Q: What chemical problem does this site pose for an antibody?

A: The target, a putative restriction endonuclease domain-containing protein, presents strands, loops and a little helix where charged side chains mingle with greasy ones. A binder has to cover the greasy parts while finding partners for the charges and exposed backbone. The structures and binding effects here all come from computation, not measurement.

Q: The target sequence is MTVPDADRPHSRLGGSEDSFPGRLTEIVEGRVMTNPVQPFHGRTIQRLWSDLEGQLPSGWAVVSDVAFPFDDDNEFCPDLAVIPAEAEDENRSAYPADLIELVVEVVSPSSVRRDYEVKPSWYASRGIANYLVVDPLKGHCVTMWNPGPDGYRGRDVLPYGADLTIDSPLGKLRLDTARLPVDPKARHRS

The starting antibody Fv is VH: EVQLVESGGGLVQPGGSLRLSCAASGFSIFQYEMHWVRQAPGKGLEWVASIDIILSKISYADSVKGRFTISADTSKNTAYLQMNSLRAEDTAVYYCARNLFETRRSRGDPYGGGFDYWGQGTLVTVSS VL: DIQMTQSPSSLSASVGDRVTITCRASQSISNYLAWYQQKPGKAPKLLIYSASTLESGVPSRFSGSRSGTDFTLTISSLQPEDFATYYCQQNYRYPLTFGQGTKVEIK

What happens with phenylalanine in place of heavy-chain Leu55, numbering sequentially along each chain?

A: Leu55, in CDR-H2, rests against the target's Tyr116, Pro120 and Met144. The variant scores far below its parent, the starting design. No reliable pose emerges; the rigid ring may be too bulky for this hydrophobic patch.

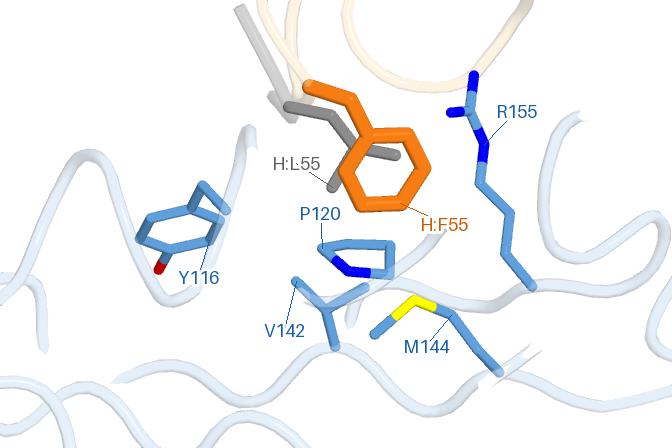
Phenylalanine in place of heavy-chain Leu55 near target Tyr116, Pro120 and Met144, with the old side chain gray, the new orange and the target blue. Each close-up shows one of several predicted models, with close polar atoms joined by dashes; the text counts only contacts that most of the models share.

Q: What about methionine in place of heavy-chain Tyr32, with glutamate in place of Asp52?

A: Tyr32 grazes the target's Arg155, and Asp52 forms a salt bridge with it. Predicted binding is greatly reduced. The variant has no dependable placement, perhaps because the arginine's surroundings are disturbed.

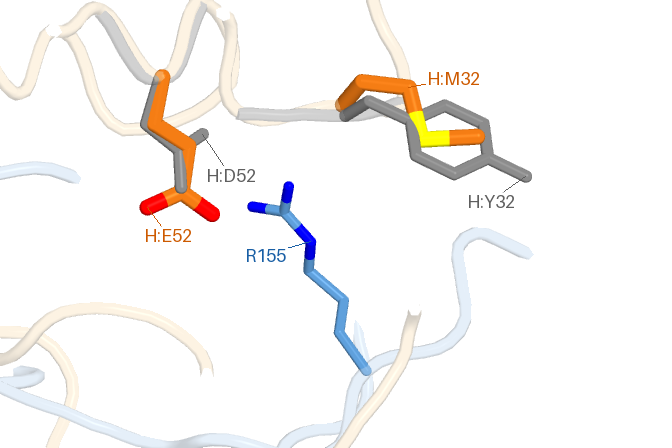
Methionine and glutamate at heavy-chain 32 and 52, with target Arg155.

Q: And threonine in place of both heavy-chain Phe30 and Asp52?

A: Phe30 leans on the target's His140, while Asp52 pairs with its Arg155. This variant is much less likely to bind, by the model. Its pose is uncertain, and losing either the ring or the charge could be responsible.

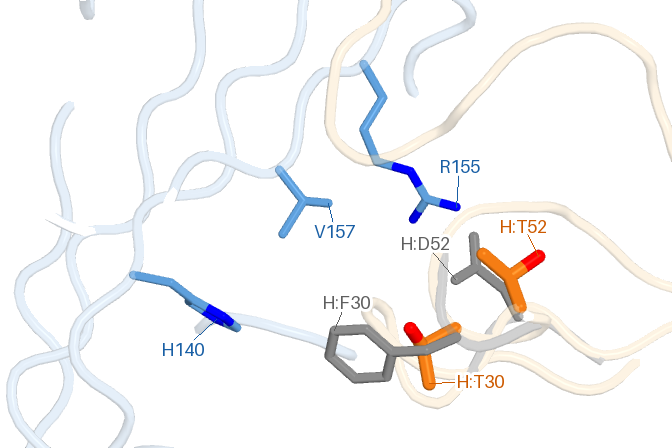
Threonines at heavy-chain 30 and 52, with target His140 and Arg155.

Q: In CDR-H3, how about threonine in place of heavy-chain Phe101 and phenylalanine in place of Arg104?

A: Phe101 lies against the target's Arg153 and Arg155; Arg104 hydrogen-bonds to the backbone of target Asp163. The pair is predicted to be very harmful. No convincing complex forms, plausibly because both a packing surface and a hydrogen-bond donor disappear.

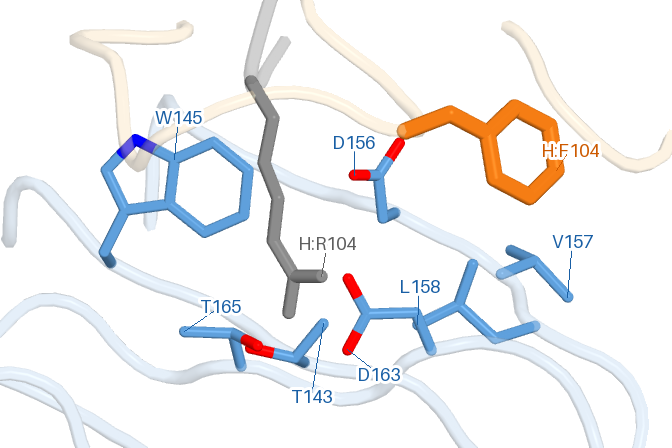
Phenylalanine at heavy-chain 104, with target Trp145 and Asp163.

Q: What of serine in place of heavy-chain Gly113, with glutamine in place of light-chain Asn91?

A: Gly113 has no lasting target contact, and Asn91 makes a backbone hydrogen bond with target Arg153. The variant comes out ahead in the prediction and becomes the parent. Gln91 keeps that bond, Ser113 stays off the target, and heavy-chain Ile54 gains contact with target Arg155. The loops may settle differently, but neither mutation can be credited alone.

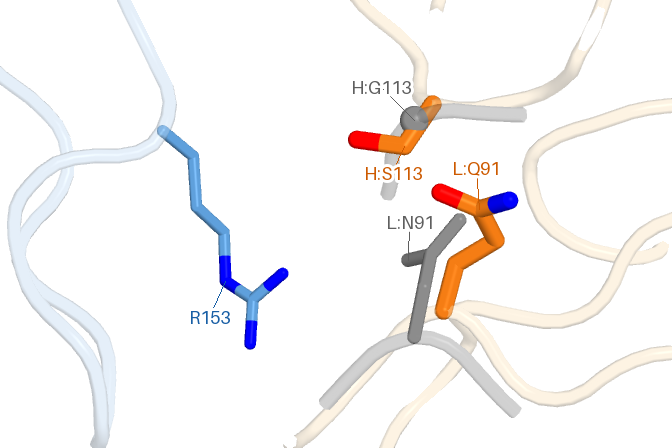
Serine at heavy-chain 113 and glutamine at light-chain 91, with target Arg153.

Q: How does aspartate in place of heavy-chain Tyr111 fare?

A: Tyr111 sits against the target's Asn146. The mutation scores far below the parent. No pose is trustworthy; a small charged group probably cannot replace the ring's broad surface.

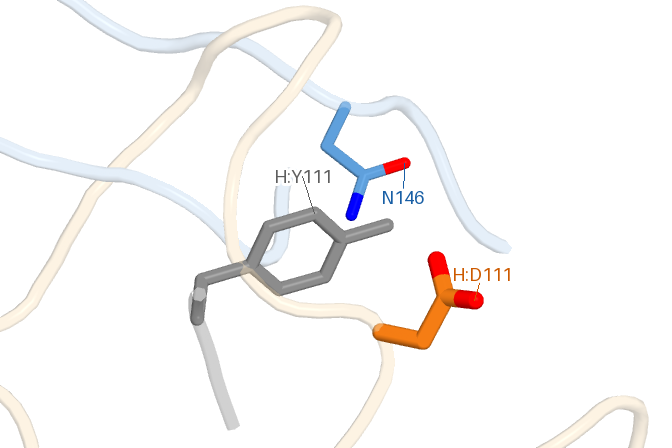
Aspartate at heavy-chain 111, with target Asn146.

Q: And tyrosine in place of heavy-chain Arg104?

A: In this parent, Arg104 only brushes the target's Trp145. Predicted binding is sharply reduced. The antibody shifts, and Tyr104 finds no steady partner. Arginine's charge may matter more than its light contact suggests.

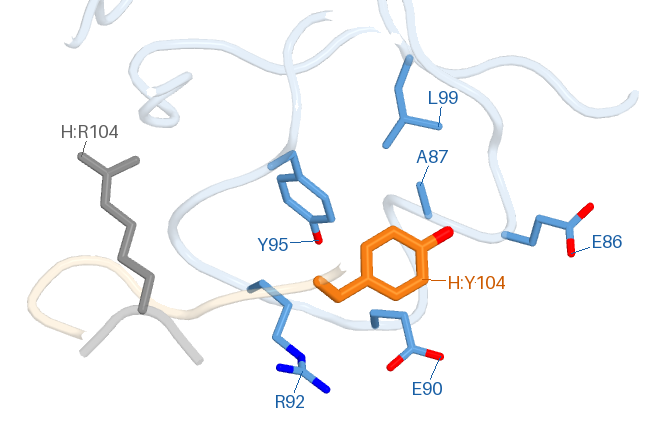
Tyrosine at heavy-chain 104, with target Glu90, Arg92 and Tyr95.

Q: What about methionine in place of heavy-chain Arg104?

A: The same glancing contact with target Trp145 is at stake. The variant falls far behind in the prediction, without a reliable pose. Methionine is long and flexible but neutral, which suggests a need for positive charge near the target's Asp156 and Asp167.

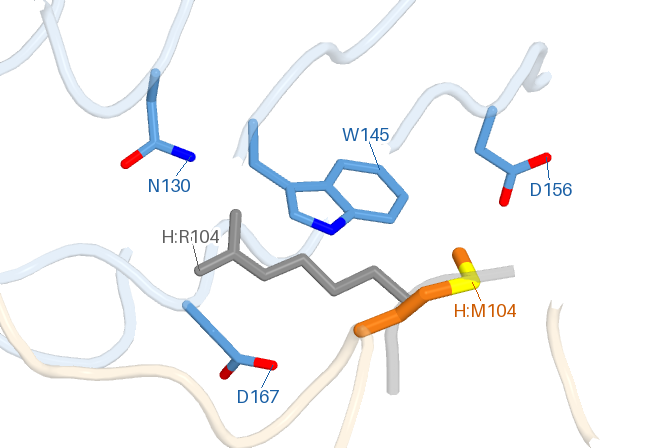
Methionine at heavy-chain 104, with target Trp145, Asp156 and Asp167.

Q: What does glutamate in place of heavy-chain Asp52 do alone?

A: Asp52 supplies the salt bridge to target Arg155. The change is predicted to be very harmful. The pose moves and Glu52 has no stable contact. Since the charge is preserved, the extra methylene probably misplaces the carboxylate.

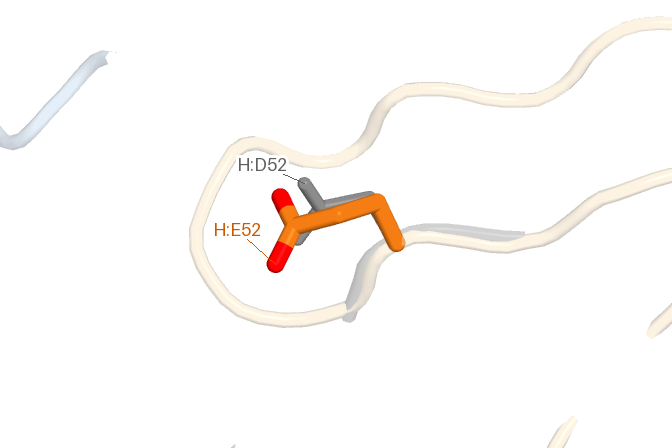
Glutamate at heavy-chain 52, with no target residue close enough to draw.

Q: How about isoleucine in place of heavy-chain Gln31 and tryptophan in place of Tyr32?

A: Gln31 makes a backbone hydrogen bond with target Arg155, which Tyr32 skims. By the model, the variant is far less likely to bind. Ile31 keeps the bond, but Trp32 makes no steady contact, and light-chain Tyr32 loses its hydrogen bond to target Asn146. The larger ring may unsettle neighboring loops, though isoleucine could share the blame.

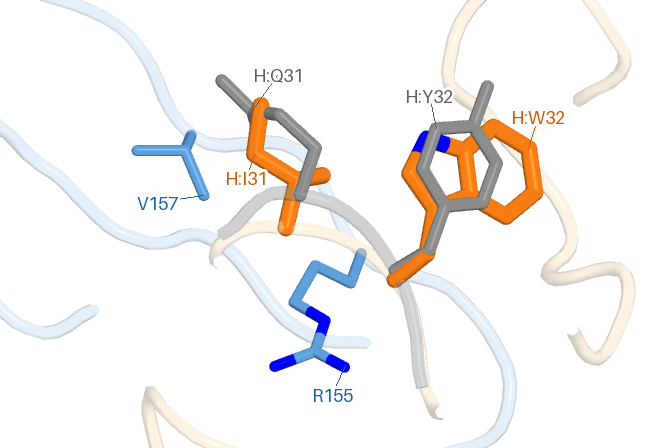
Isoleucine and tryptophan at heavy-chain 31 and 32, with target Arg155 and Val157.

Q: And asparagine in place of heavy-chain Ser56, with tyrosine in place of Arg104?

A: Ser56 touches the target's Glu117, and Arg104 grazes its Trp145. This scores far below the parent. In a shifted pose, Asn56 is disengaged and light-chain Tyr32 loses its bond to target Asn146. Tyr104 meets target Ala87, Glu90, Arg92 and Tyr95, a different patch that apparently cannot compensate.

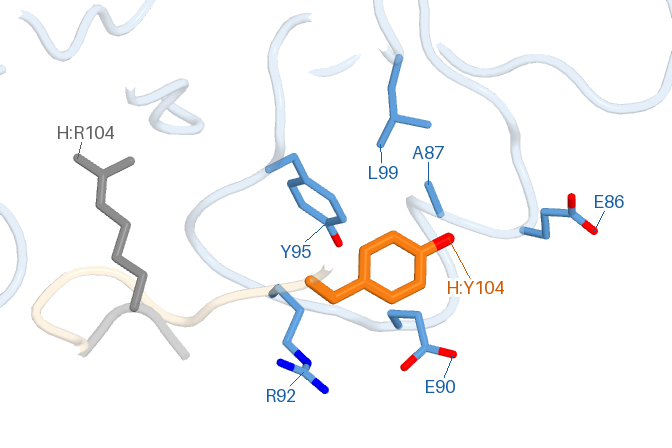
Tyrosine at heavy-chain 104, with target Ala87, Glu90, Arg92 and Tyr95.

Q: What about threonine in place of heavy-chain Ile54 and methionine in place of Leu55?

A: Ile54 nestles among target Tyr116, Val142, Arg155 and Val157; Leu55 contacts target Tyr116 and Met144. Predicted binding is heavily reduced. The pose shifts, with Met55 keeping both partners but Thr54 losing Tyr116 and Val142. A hydroxyl may suit this greasy spot poorly, though the two effects are not separated.

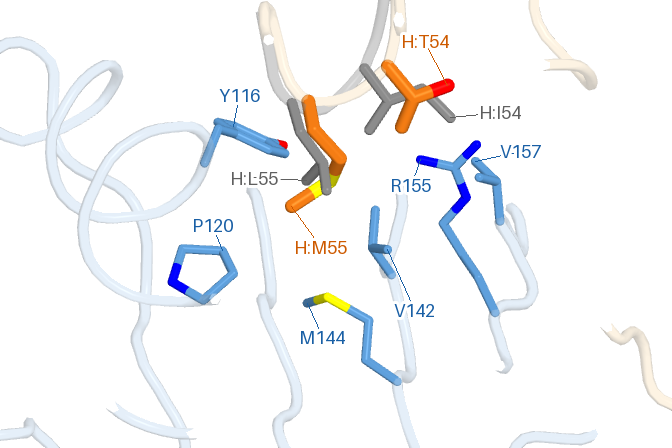
Threonine and methionine at heavy-chain 54 and 55, with target Tyr116, Val142 and Met144.

Q: And valine in place of heavy-chain Leu55, with glutamine in place of Lys57?

A: Leu55 covers target Tyr116 and Met144, while Lys57 hydrogen-bonds to the backbone of target Asp150. The variant comes out far behind in the prediction. Both new residues keep those contacts, so the contacts do not explain the loss.

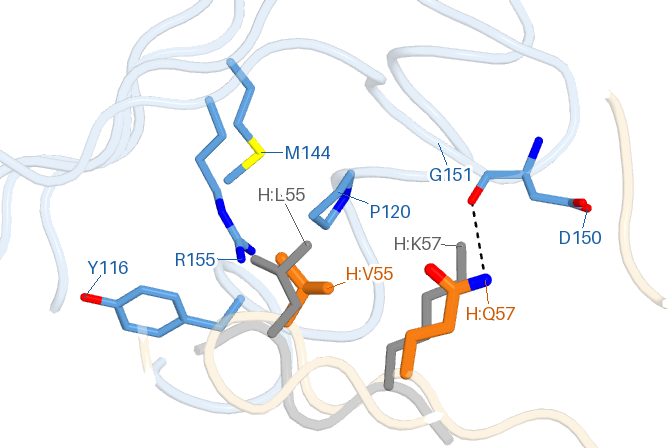
Valine and glutamine at heavy-chain 55 and 57, with target Tyr116, Met144 and Asp150.

Q: What does valine in place of heavy-chain Ile54 do?

A: Ile54 touches target Tyr116, Val142, Arg155 and Val157. The mutation is predicted to be helpful and is carried forward. Val54 retains all those partners, and heavy-chain Phe30 gains a backbone hydrogen bond with target Arg155. A different hydrophobic shape may let the neighboring loop seat better.

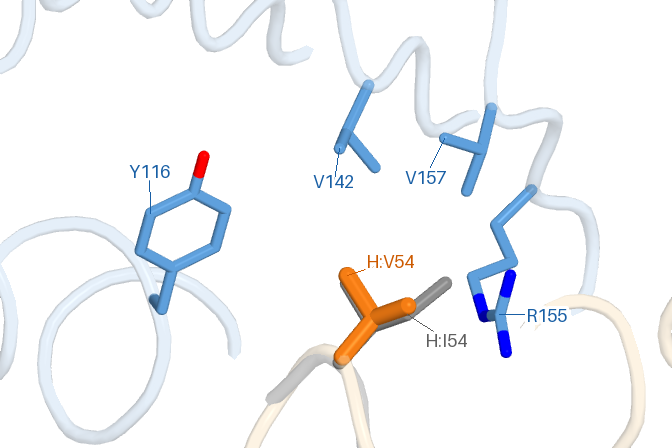
Valine at heavy-chain 54, with target Tyr116, Val142, Arg155 and Val157.

Q: And phenylalanine in place of heavy-chain Tyr32?

A: Tyr32 makes only marginal contact with target Arg155. Predicted binding is essentially unchanged, so the parent stays. Phe32 grazes the same arginine, and heavy-chain Glu102 gains contact with target Trp145. The hydroxyl seems dispensable.

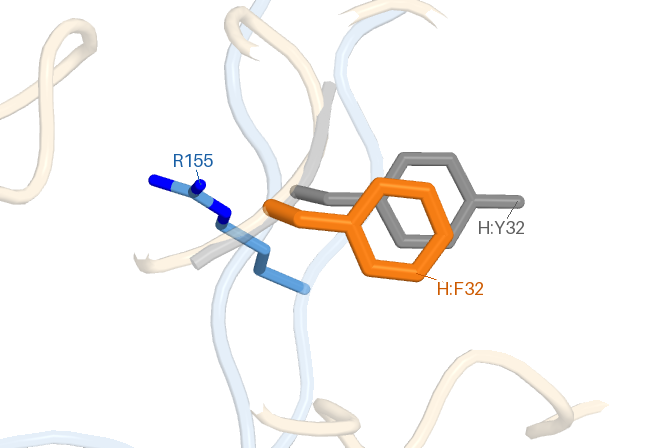
Phenylalanine at heavy-chain 32, with target Arg155.

Q: What about leucine in place of heavy-chain Val54 and arginine in place of Leu100?

A: Val54 contacts target Tyr116, Val142, Arg155 and Val157; Leu100 has no steady partner. Predicted binding is improved, and both mutations are kept. Leu54 gives up Val157, and Arg100 stays off the target. Heavy-chain Leu55 regains target Pro120 and Glu102 gains a backbone-to-backbone bond with target Arg153, while Phe30 loses its contacts with target His140 and Arg155. The interface may be reseating slightly, through either mutation.

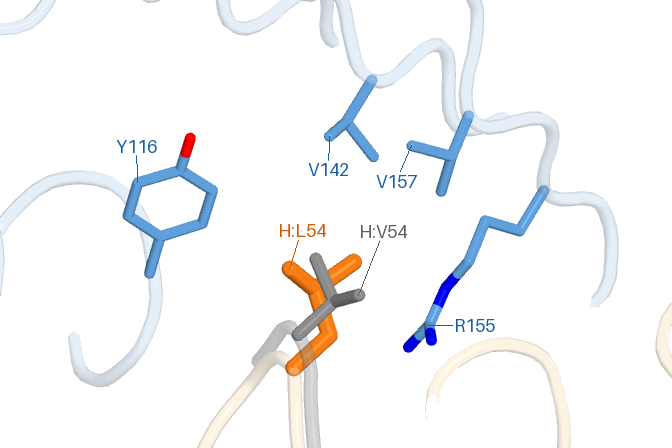
Leucine at heavy-chain 54, with target Tyr116, Val142 and Arg155.

Q: Which design is best overall?

A: That last variant, which scores far above the start with a confidently predicted interface. It carries heavy-chain Leu54, Arg100 and Ser113, plus light-chain Gln91.

Its sequence is VH: EVQLVESGGGLVQPGGSLRLSCAASGFSIFQYEMHWVRQAPGKGLEWVASIDILLSKISYADSVKGRFTISADTSKNTAYLQMNSLRAEDTAVYYCARNRFETRRSRGDPYGSGFDYWGQGTLVTVSS VL: DIQMTQSPSSLSASVGDRVTITCRASQSISNYLAWYQQKPGKAPKLLIYSASTLESGVPSRFSGSRSGTDFTLTISSLQPEDFATYYCQQQYRYPLTFGQGTKVEIK

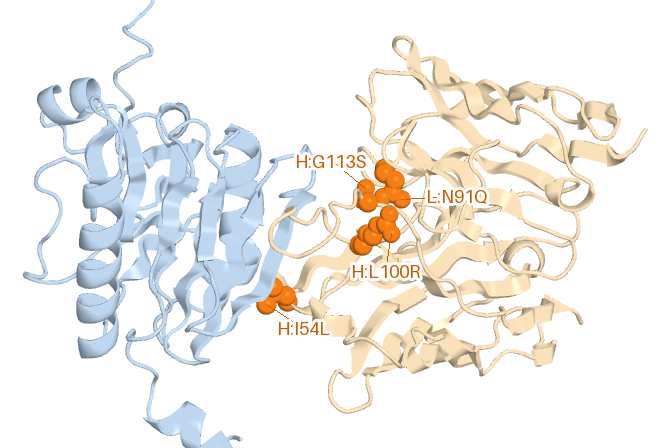
The final complex, with the target pale blue, the binder pale orange and the changed side chains as orange spheres.

Q: So what does this target want from a binder?

A: The predictions favor a short acid at heavy-chain 52 for target Arg155, and aliphatic side chains at heavy-chain 54 and 55, both leucine in the best design, over target Tyr116, Pro120, Val142 and Met144. They favor arginine at heavy-chain 104, which finally rests on target Trp145 and pairs with Asp167, and rings at heavy-chain 101 and 111.

Heavy-chain Lys57 and Glu102, with light-chain Tyr32, Gln91, Tyr92 and Tyr94, supply hydrogen bonds along the target's Asn146, Asp150 and Arg153.

On the heavy chain, the predictions argue against glutamate at 52, phenylalanine at 55, neutral replacements at 104 and aspartate at 111. Threonine at 54 and tryptophan at 32 are also suspect, though each appears only alongside another mutation.